The binding site on this DUF2190 family protein from Moraxellaceae posed a problem of mixed chemistry. Acidic side chains lay among amides, basic residues and small nonpolar patches, so a nanobody had to cover exposed hydrocarbon while finding partners for the polar groups it buried.

Target: MANTTKSAIVAVTMLAMSELIGNRFVSAKGKQATADDPIFGIVPVDAKQGESVAVEILGVGIVESGGAIERGDKVGSDAQGCAVKSETGQFIALSSASGANEPVKVLLR

Starting nanobody: DVQLQESGGGLVQAGGSLRLSCAASGSFSDYSKSGWWRQAPGKEREFVARISSSGSTKLADSVKGRFTISIDSAENTLALQMNRLKPEDTAVYYCFAWGSDPYWGQGTQVTVSS

This is the structural model for those sequences.
Amino acid sequence: MANTTKSAIVAVTMLAMSELIGNRFVSAKGKQATADDPIFGIVPVDAKQGESVAVEILGVGIVESGGAIERGDKVGSDAQGCAVKSETGQFIALSSASGANEPVKVLLR
Amino acid sequence: DVQLQESGGGLVQAGGSLRLSCAASGSFSDYSKSGWWRQAPGKEREFVARISSSGSTKLADSVKGRFTISIDSAENTLALQMNRLKPEDTAVYYCFAWGSDPYWGQGTQVTVSS
Repeated sequence: MANTTKSAIVAVTMLAMSELIGNRFVSAKGKQATADDPIFGIVPVDAKQGESVAVEILGVGIVESGGAIERGDKVGSDAQGCAVKSETGQFIALSSASGANEPVKVLLR
Repeated sequence: DVQLQESGGGLVQAGGSLRLSCAASGSFSDYSKSGWWRQAPGKEREFVARISSSGSTKLADSVKGRFTISIDSAENTLALQMNRLKPEDTAVYYCFAWGSDPYWGQGTQVTVSS
């Protein structure tokens, strides 16, 4: 299992506009990111609609994988806000995942 | 740092049941995800089950219908109930907790004899 410690994180507060599952991507609309969404950042904890949450927007973050990822892959969101390999992904994987449900380091910029 | 300690592993015959427990230095209600992974000798560690702080669960296809994951809030323990065990379930089982950073336990051996 890869060492998965976040580092150099900048976070900003956002109002959750829906229920959010932690360690997944969130969109700028305050909802869990989907496959076509521009990603605002990673929400590190679960949130209910209407809660203020710190969202990680810069640095080395840790996100739940939605499938296999290799270090160096471009990474975007799947339909549930999990990290997947994507040719148009915003972020770069800094660690690998053999499948879904794994922590993956990503470079947020 | 989160400290995790597994218990409840052991030897059991095929078809039997076993219940694993994990104690944590922090509260399981504060972790976004908690769960279990396992590793058989010579194989990669594989996902078994997870539970979110809201109670949502996910199990690997290979254990659906046989294993159940739960949190006991009063005892602050994470449990894995393993029923209808098969020799293929033989592995070291690791407790996993993901708050801000993910943490792993030392593991507990489960051996299923035919």

All structures and all effects on binding were computed, not measured. Each design was compared with the template, the best sequence up to that point. Numbering is sequential along each chain, and residues belong to the nanobody unless assigned to the target.

## Design 1

K33S with W98M was expected to reduce affinity greatly, and no reliable pose emerged. In CDR1, K33 had formed a salt bridge with target E64 and hydrogen-bonded to target G22 and N23. In CDR3, W98 had covered target N23, I62, V63, E64 and P103. Serine lacks lysine's reach and charge, and methionine lacks a broad ring, so either could have been responsible.

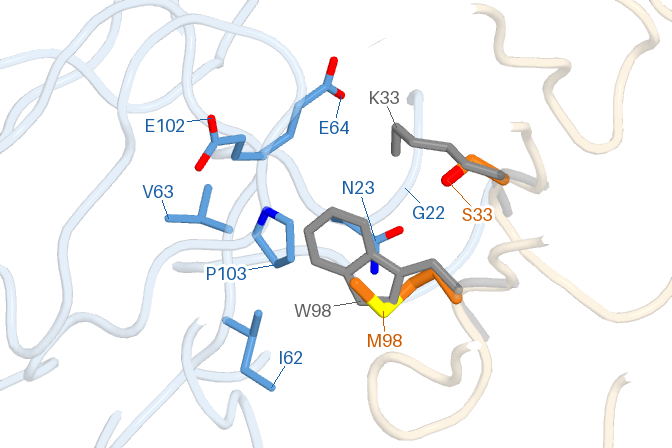
K33S and W98M overlaid on the template pose near target N23, I62 and E64, with old side chains gray, new ones orange and target residues blue. Each close-up shows one of several predicted models, with close polar atoms joined by dashes; only those that persist from model to model count as bonds in the text.

## Design 2

With S32Y and S100D, the nanobody was predicted to bind far more weakly. S32 (CDR1) had hydrogen-bonded to target D46, and S100 (CDR3) to target K6. The variant could not be placed with confidence, leaving open whether tyrosine's bulk or the new charge was the obstacle.

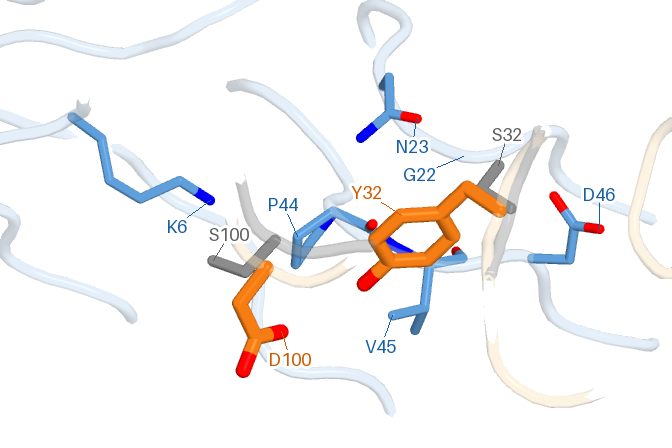
S32Y and S100D overlaid on the template pose near target K6, N23 and D46.

## Design 3

S53G and P102V left predicted affinity about the same, and neither was kept. In CDR2, position 53 lost its hydrogen bond to target D46, but S52 and S54 bonded to that carboxylate, apparently compensating. In CDR3, valine retained proline's contact with target P103 and exchanged target T4 for I62.

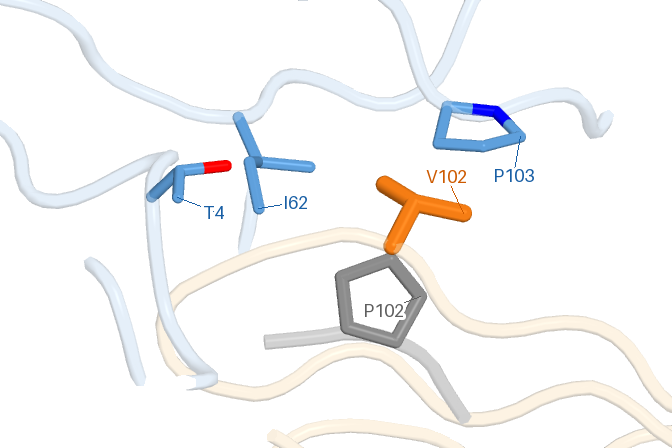
P102V with target T4, I62 and P103.

## Design 4

A large loss of affinity was expected from K58R and D101G, which gave no dependable pose. K58 (CDR2) had hydrogen-bonded to target N101, while D101 (CDR3) had rested on target T5 and bonded to the backbone of target K6. Glycine removes that side chain and may loosen the loop, although the bulkier arginine could also have contributed.

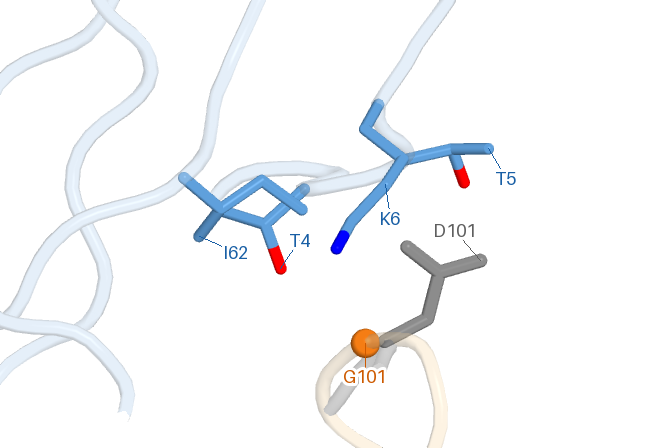
D101G overlaid on the template pose near target T4, T5 and K6.

## Design 5

K33R with S52N was expected to enhance affinity, and this design became the template. R33 kept the salt bridge to target E64 and the bond to the target G22 backbone, but not the bond to target N23. Where S52 had only grazed target D46, the longer N52 packed and hydrogen-bonded against it, as did S54. S32 and S53 released that residue, and R50 lost its salt bridge to target E64. A closer fit around the aspartate may have helped, but the changes were not tested separately.

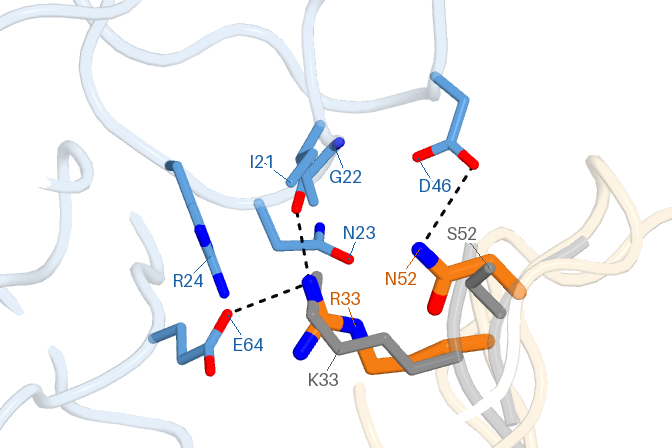
K33R and S52N with target G22, D46 and E64.

## Design 6

The design carrying W98F and P102T was predicted to bind more weakly. Phenylalanine still met target N23, I62 and P103, but no longer reached target V63 or E64. Threonine retained only target P103, losing target T4 and I62. Reduced packing plausibly outweighed new hydrogen bonds from D101 to the target backbone.

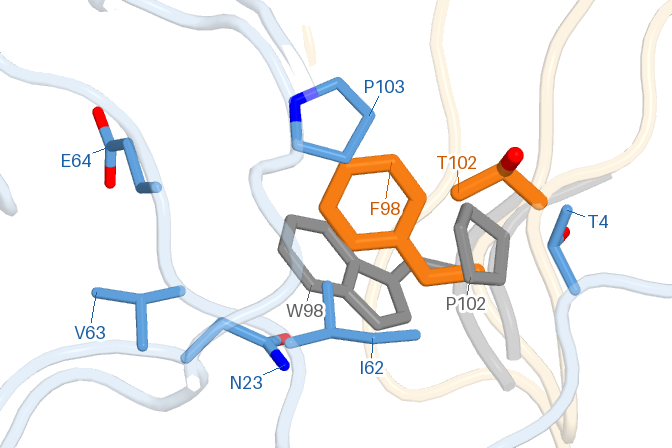
W98F and P102T with target I62, V63, E64 and P103.

## Design 7

R33S and Y103W were expected to reduce affinity sharply, and the pose became uncertain. Y103 (CDR3) had packed on target N3. Serine could hardly replace arginine's links to target G22 and E64, echoing design 1, though the larger ring at 103 was not excluded as a cause.

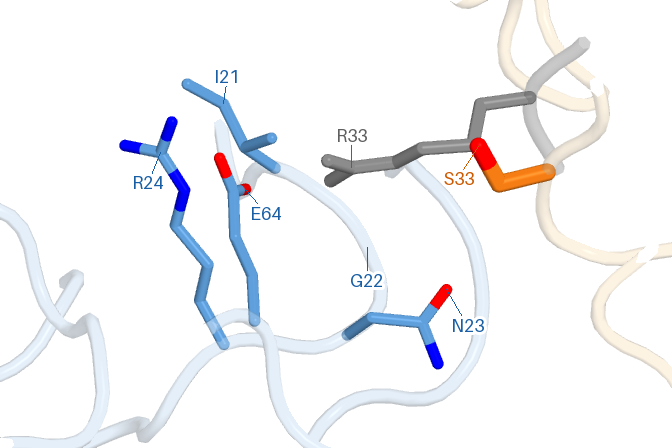
R33S with target G22, R24 and E64.

## Design 8

Tighter binding was predicted for N52G with S56R, and both changes entered the template. S56 (CDR2) had made no stable contact, whereas arginine formed a salt bridge with target E19 and packed on target I21, a pair well suited to its charged tip and aliphatic stem. Glycine gave up asparagine's hold on target D46, but S53 bonded there through its backbone and packed on target V45. R50 also regained target E64. The added reach at 56 was the likelier source of the gain.

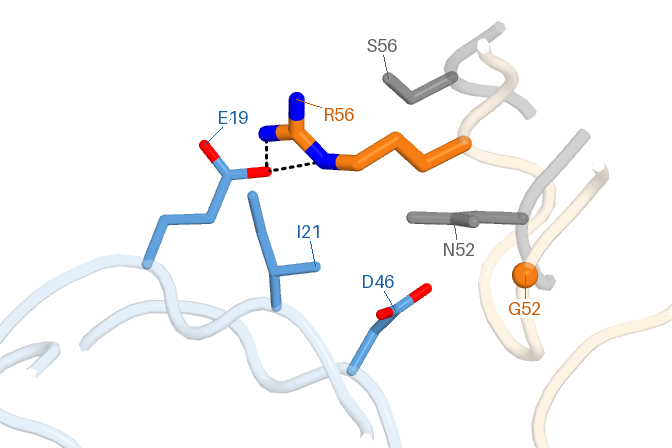
S56R and N52G with target E19, I21 and D46.

## Design 9

R56F with W98M was predicted to bind much more weakly. Phenylalanine lay against target E19 without balancing its charge and missed target I21. Methionine kept target I62 and P103 but lost target N23, E64 and E102. Both sites were left less well engaged, so the cost could not be assigned to one.

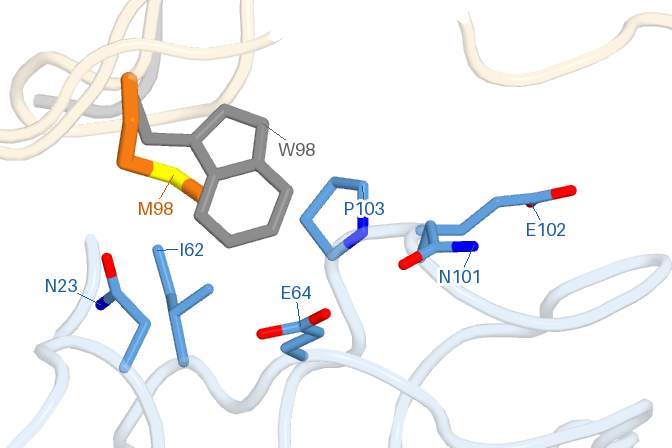
W98M with target N23, I62, E64 and P103.

## Design 10

Expected affinity fell steeply with S32G and S54I. Glycine lost the hydrogen bond that S32 by then made to target N23. Isoleucine packed on target D46 and K48 but lost serine's hydrogen bonds to the aspartate. Covering a carboxylate without donating a bond is generally costly and may have been so here.

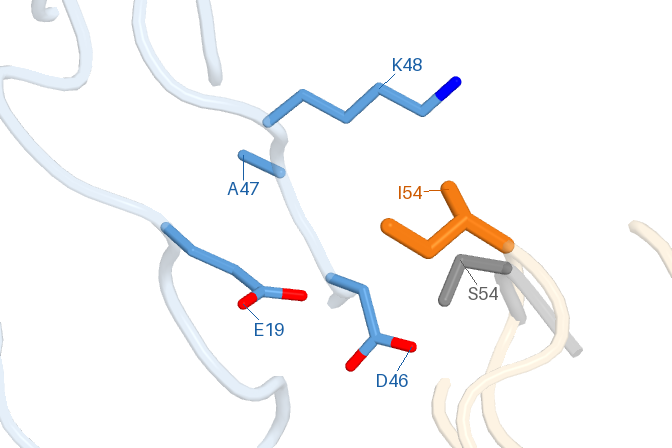
S54I with target D46 and K48.

## Design 11

R33L and P102I were expected to reduce affinity substantially, and no trustworthy pose was found. Leucine offers neither a charge for target E64 nor a side-chain donor for target G22. P102 had packed on target P103, and since the similar valine had been tolerated there, position 33 was the stronger suspect.

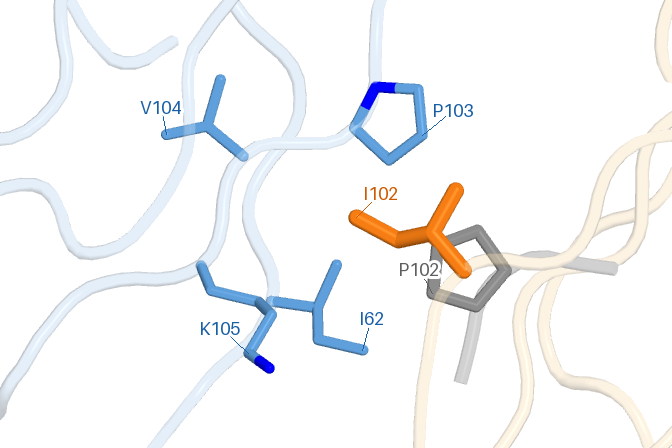
P102I with target I62, P103 and K105.

## Design 12

Far weaker binding was predicted for R56I with W98R, which lacked a well-defined pose. Isoleucine could not preserve the salt bridge to target E19. Arginine at 98 replaced a flat ring over target I62 and P103 with a flexible, charged chain, probably a poor match despite the nearby glutamates.

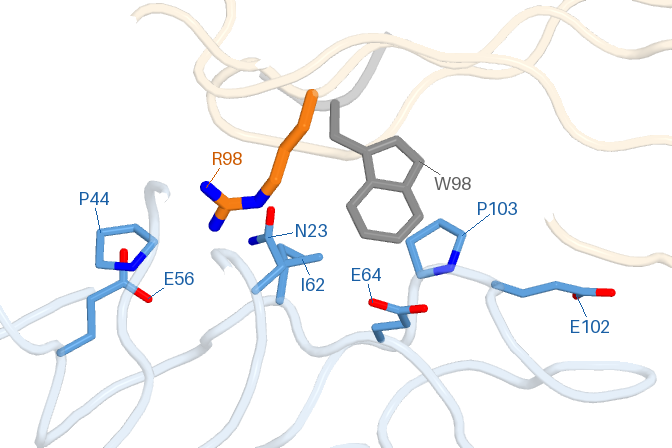
W98R with target N23, I62, E64 and P103.

## Design 13

S53Y with P102V was expected to leave affinity essentially unchanged, so the template stood. Tyrosine kept the packing on target V45 and the backbone-mediated bond to target D46, losing serine's bond to that residue's backbone. Valine added target I62 to the contact with target P103. As in design 3, both positions appeared tolerant.

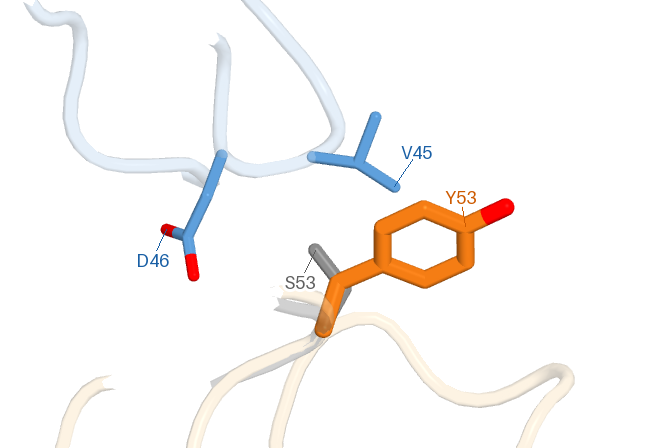
S53Y with target V45 and D46.

## Design 14

With G52N and S100D, the nanobody was predicted to bind more tightly, and it became the template. Restored asparagine again packed and hydrogen-bonded against target D46, now with R56 present. S53 lost its packing on target V45 and its backbone bond to target D46, and R50 lost its salt bridge. S100 had only brushed target K6 and I62, and aspartate merely skimmed the latter. The contacts thus pointed toward N52 and did not explain any benefit from D100.

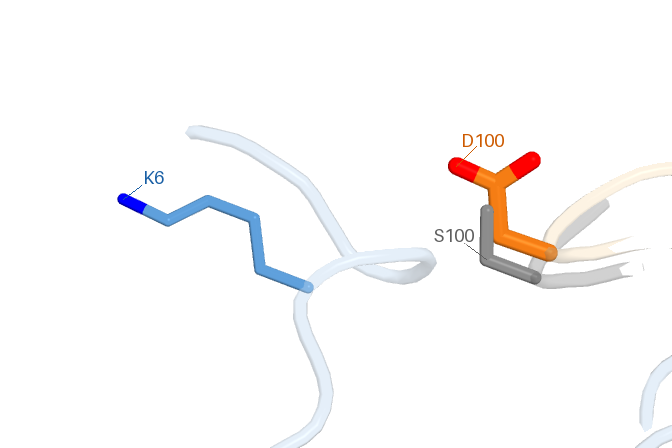
S100D with target K6.

## Design 15

R33I and R56K were expected to reduce affinity severely, and the pose was unresolved. Isoleucine removed the charge facing target E64. Lysine preserved the charge facing target E19, though with less reach than arginine. Earlier results made the change at 33 the more probable cause.

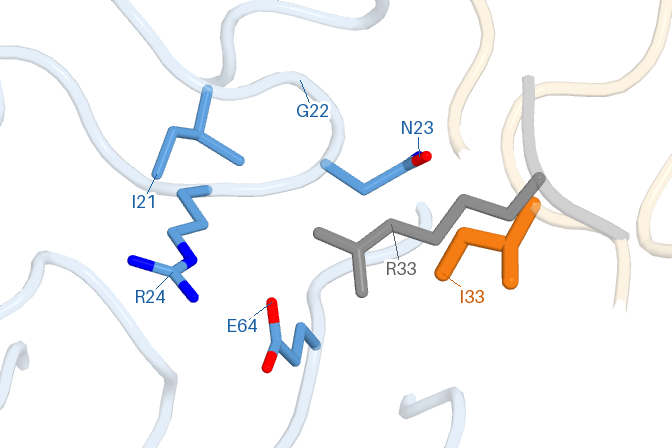
R33I overlaid on the template pose near target G22, R24 and E64.

## Design 16

The R56N and K58Y design was predicted to bind far more weakly and yielded no convincing pose. Short, neutral asparagine could not form a salt bridge with target E19, while tyrosine replaced the lysine bonded to target N101. Either loss might have mattered.

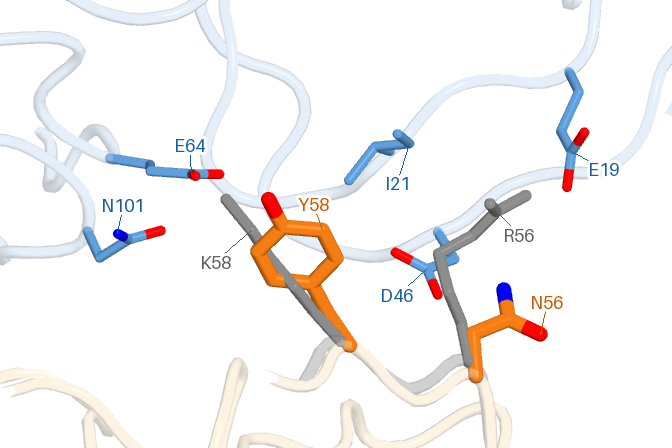
R56N and K58Y overlaid on the template pose near target E19, I21 and N101.

## Final design and site preferences

Design 14 was the best overall, carrying K33R, S52N, S56R and S100D. It had a confidently modelled interface and was predicted to bind far more tightly than the starting nanobody.

Final nanobody: DVQLQESGGGLVQAGGSLRLSCAASGSFSDYSRSGWWRQAPGKEREFVARINSSGRTKLADSVKGRFTISIDSAENTLALQMNRLKPEDTAVYYCFAWGDDPYWGQGTQVTVSS

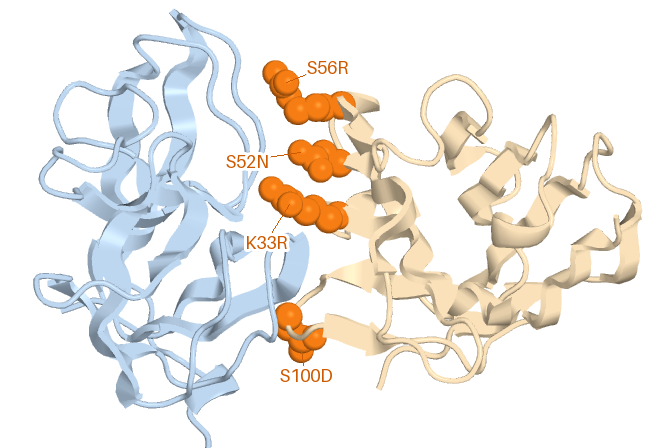
The final complex, with the target pale blue, the nanobody pale orange and side chains differing from the start as orange spheres.

Because changes came in pairs, preferences at single positions remain inferences. The predictions favored long, positive side chains facing the target's glutamates: R33 at target E64, despite nearby target R24, and R56 at target E19 and I21. Around target D46 they favored compact hydrogen-bond donors, N52 and S54. Tryptophan at 98 gave broad coverage of the patch around target I62 and P103, and every design replacing it fared worse.

The final model also placed framework W37 and F47 against target N101, with K58 hydrogen-bonded to it, and paired D101 with target K105. Position 53 tolerated glycine or tyrosine, and position 102 tolerated valine. The predictions argued against uncharged residues at 33, replacing R56 or W98, and a hydrophobic side chain at 54. More tentatively, they favored leaving S32, K58 and D101 in place.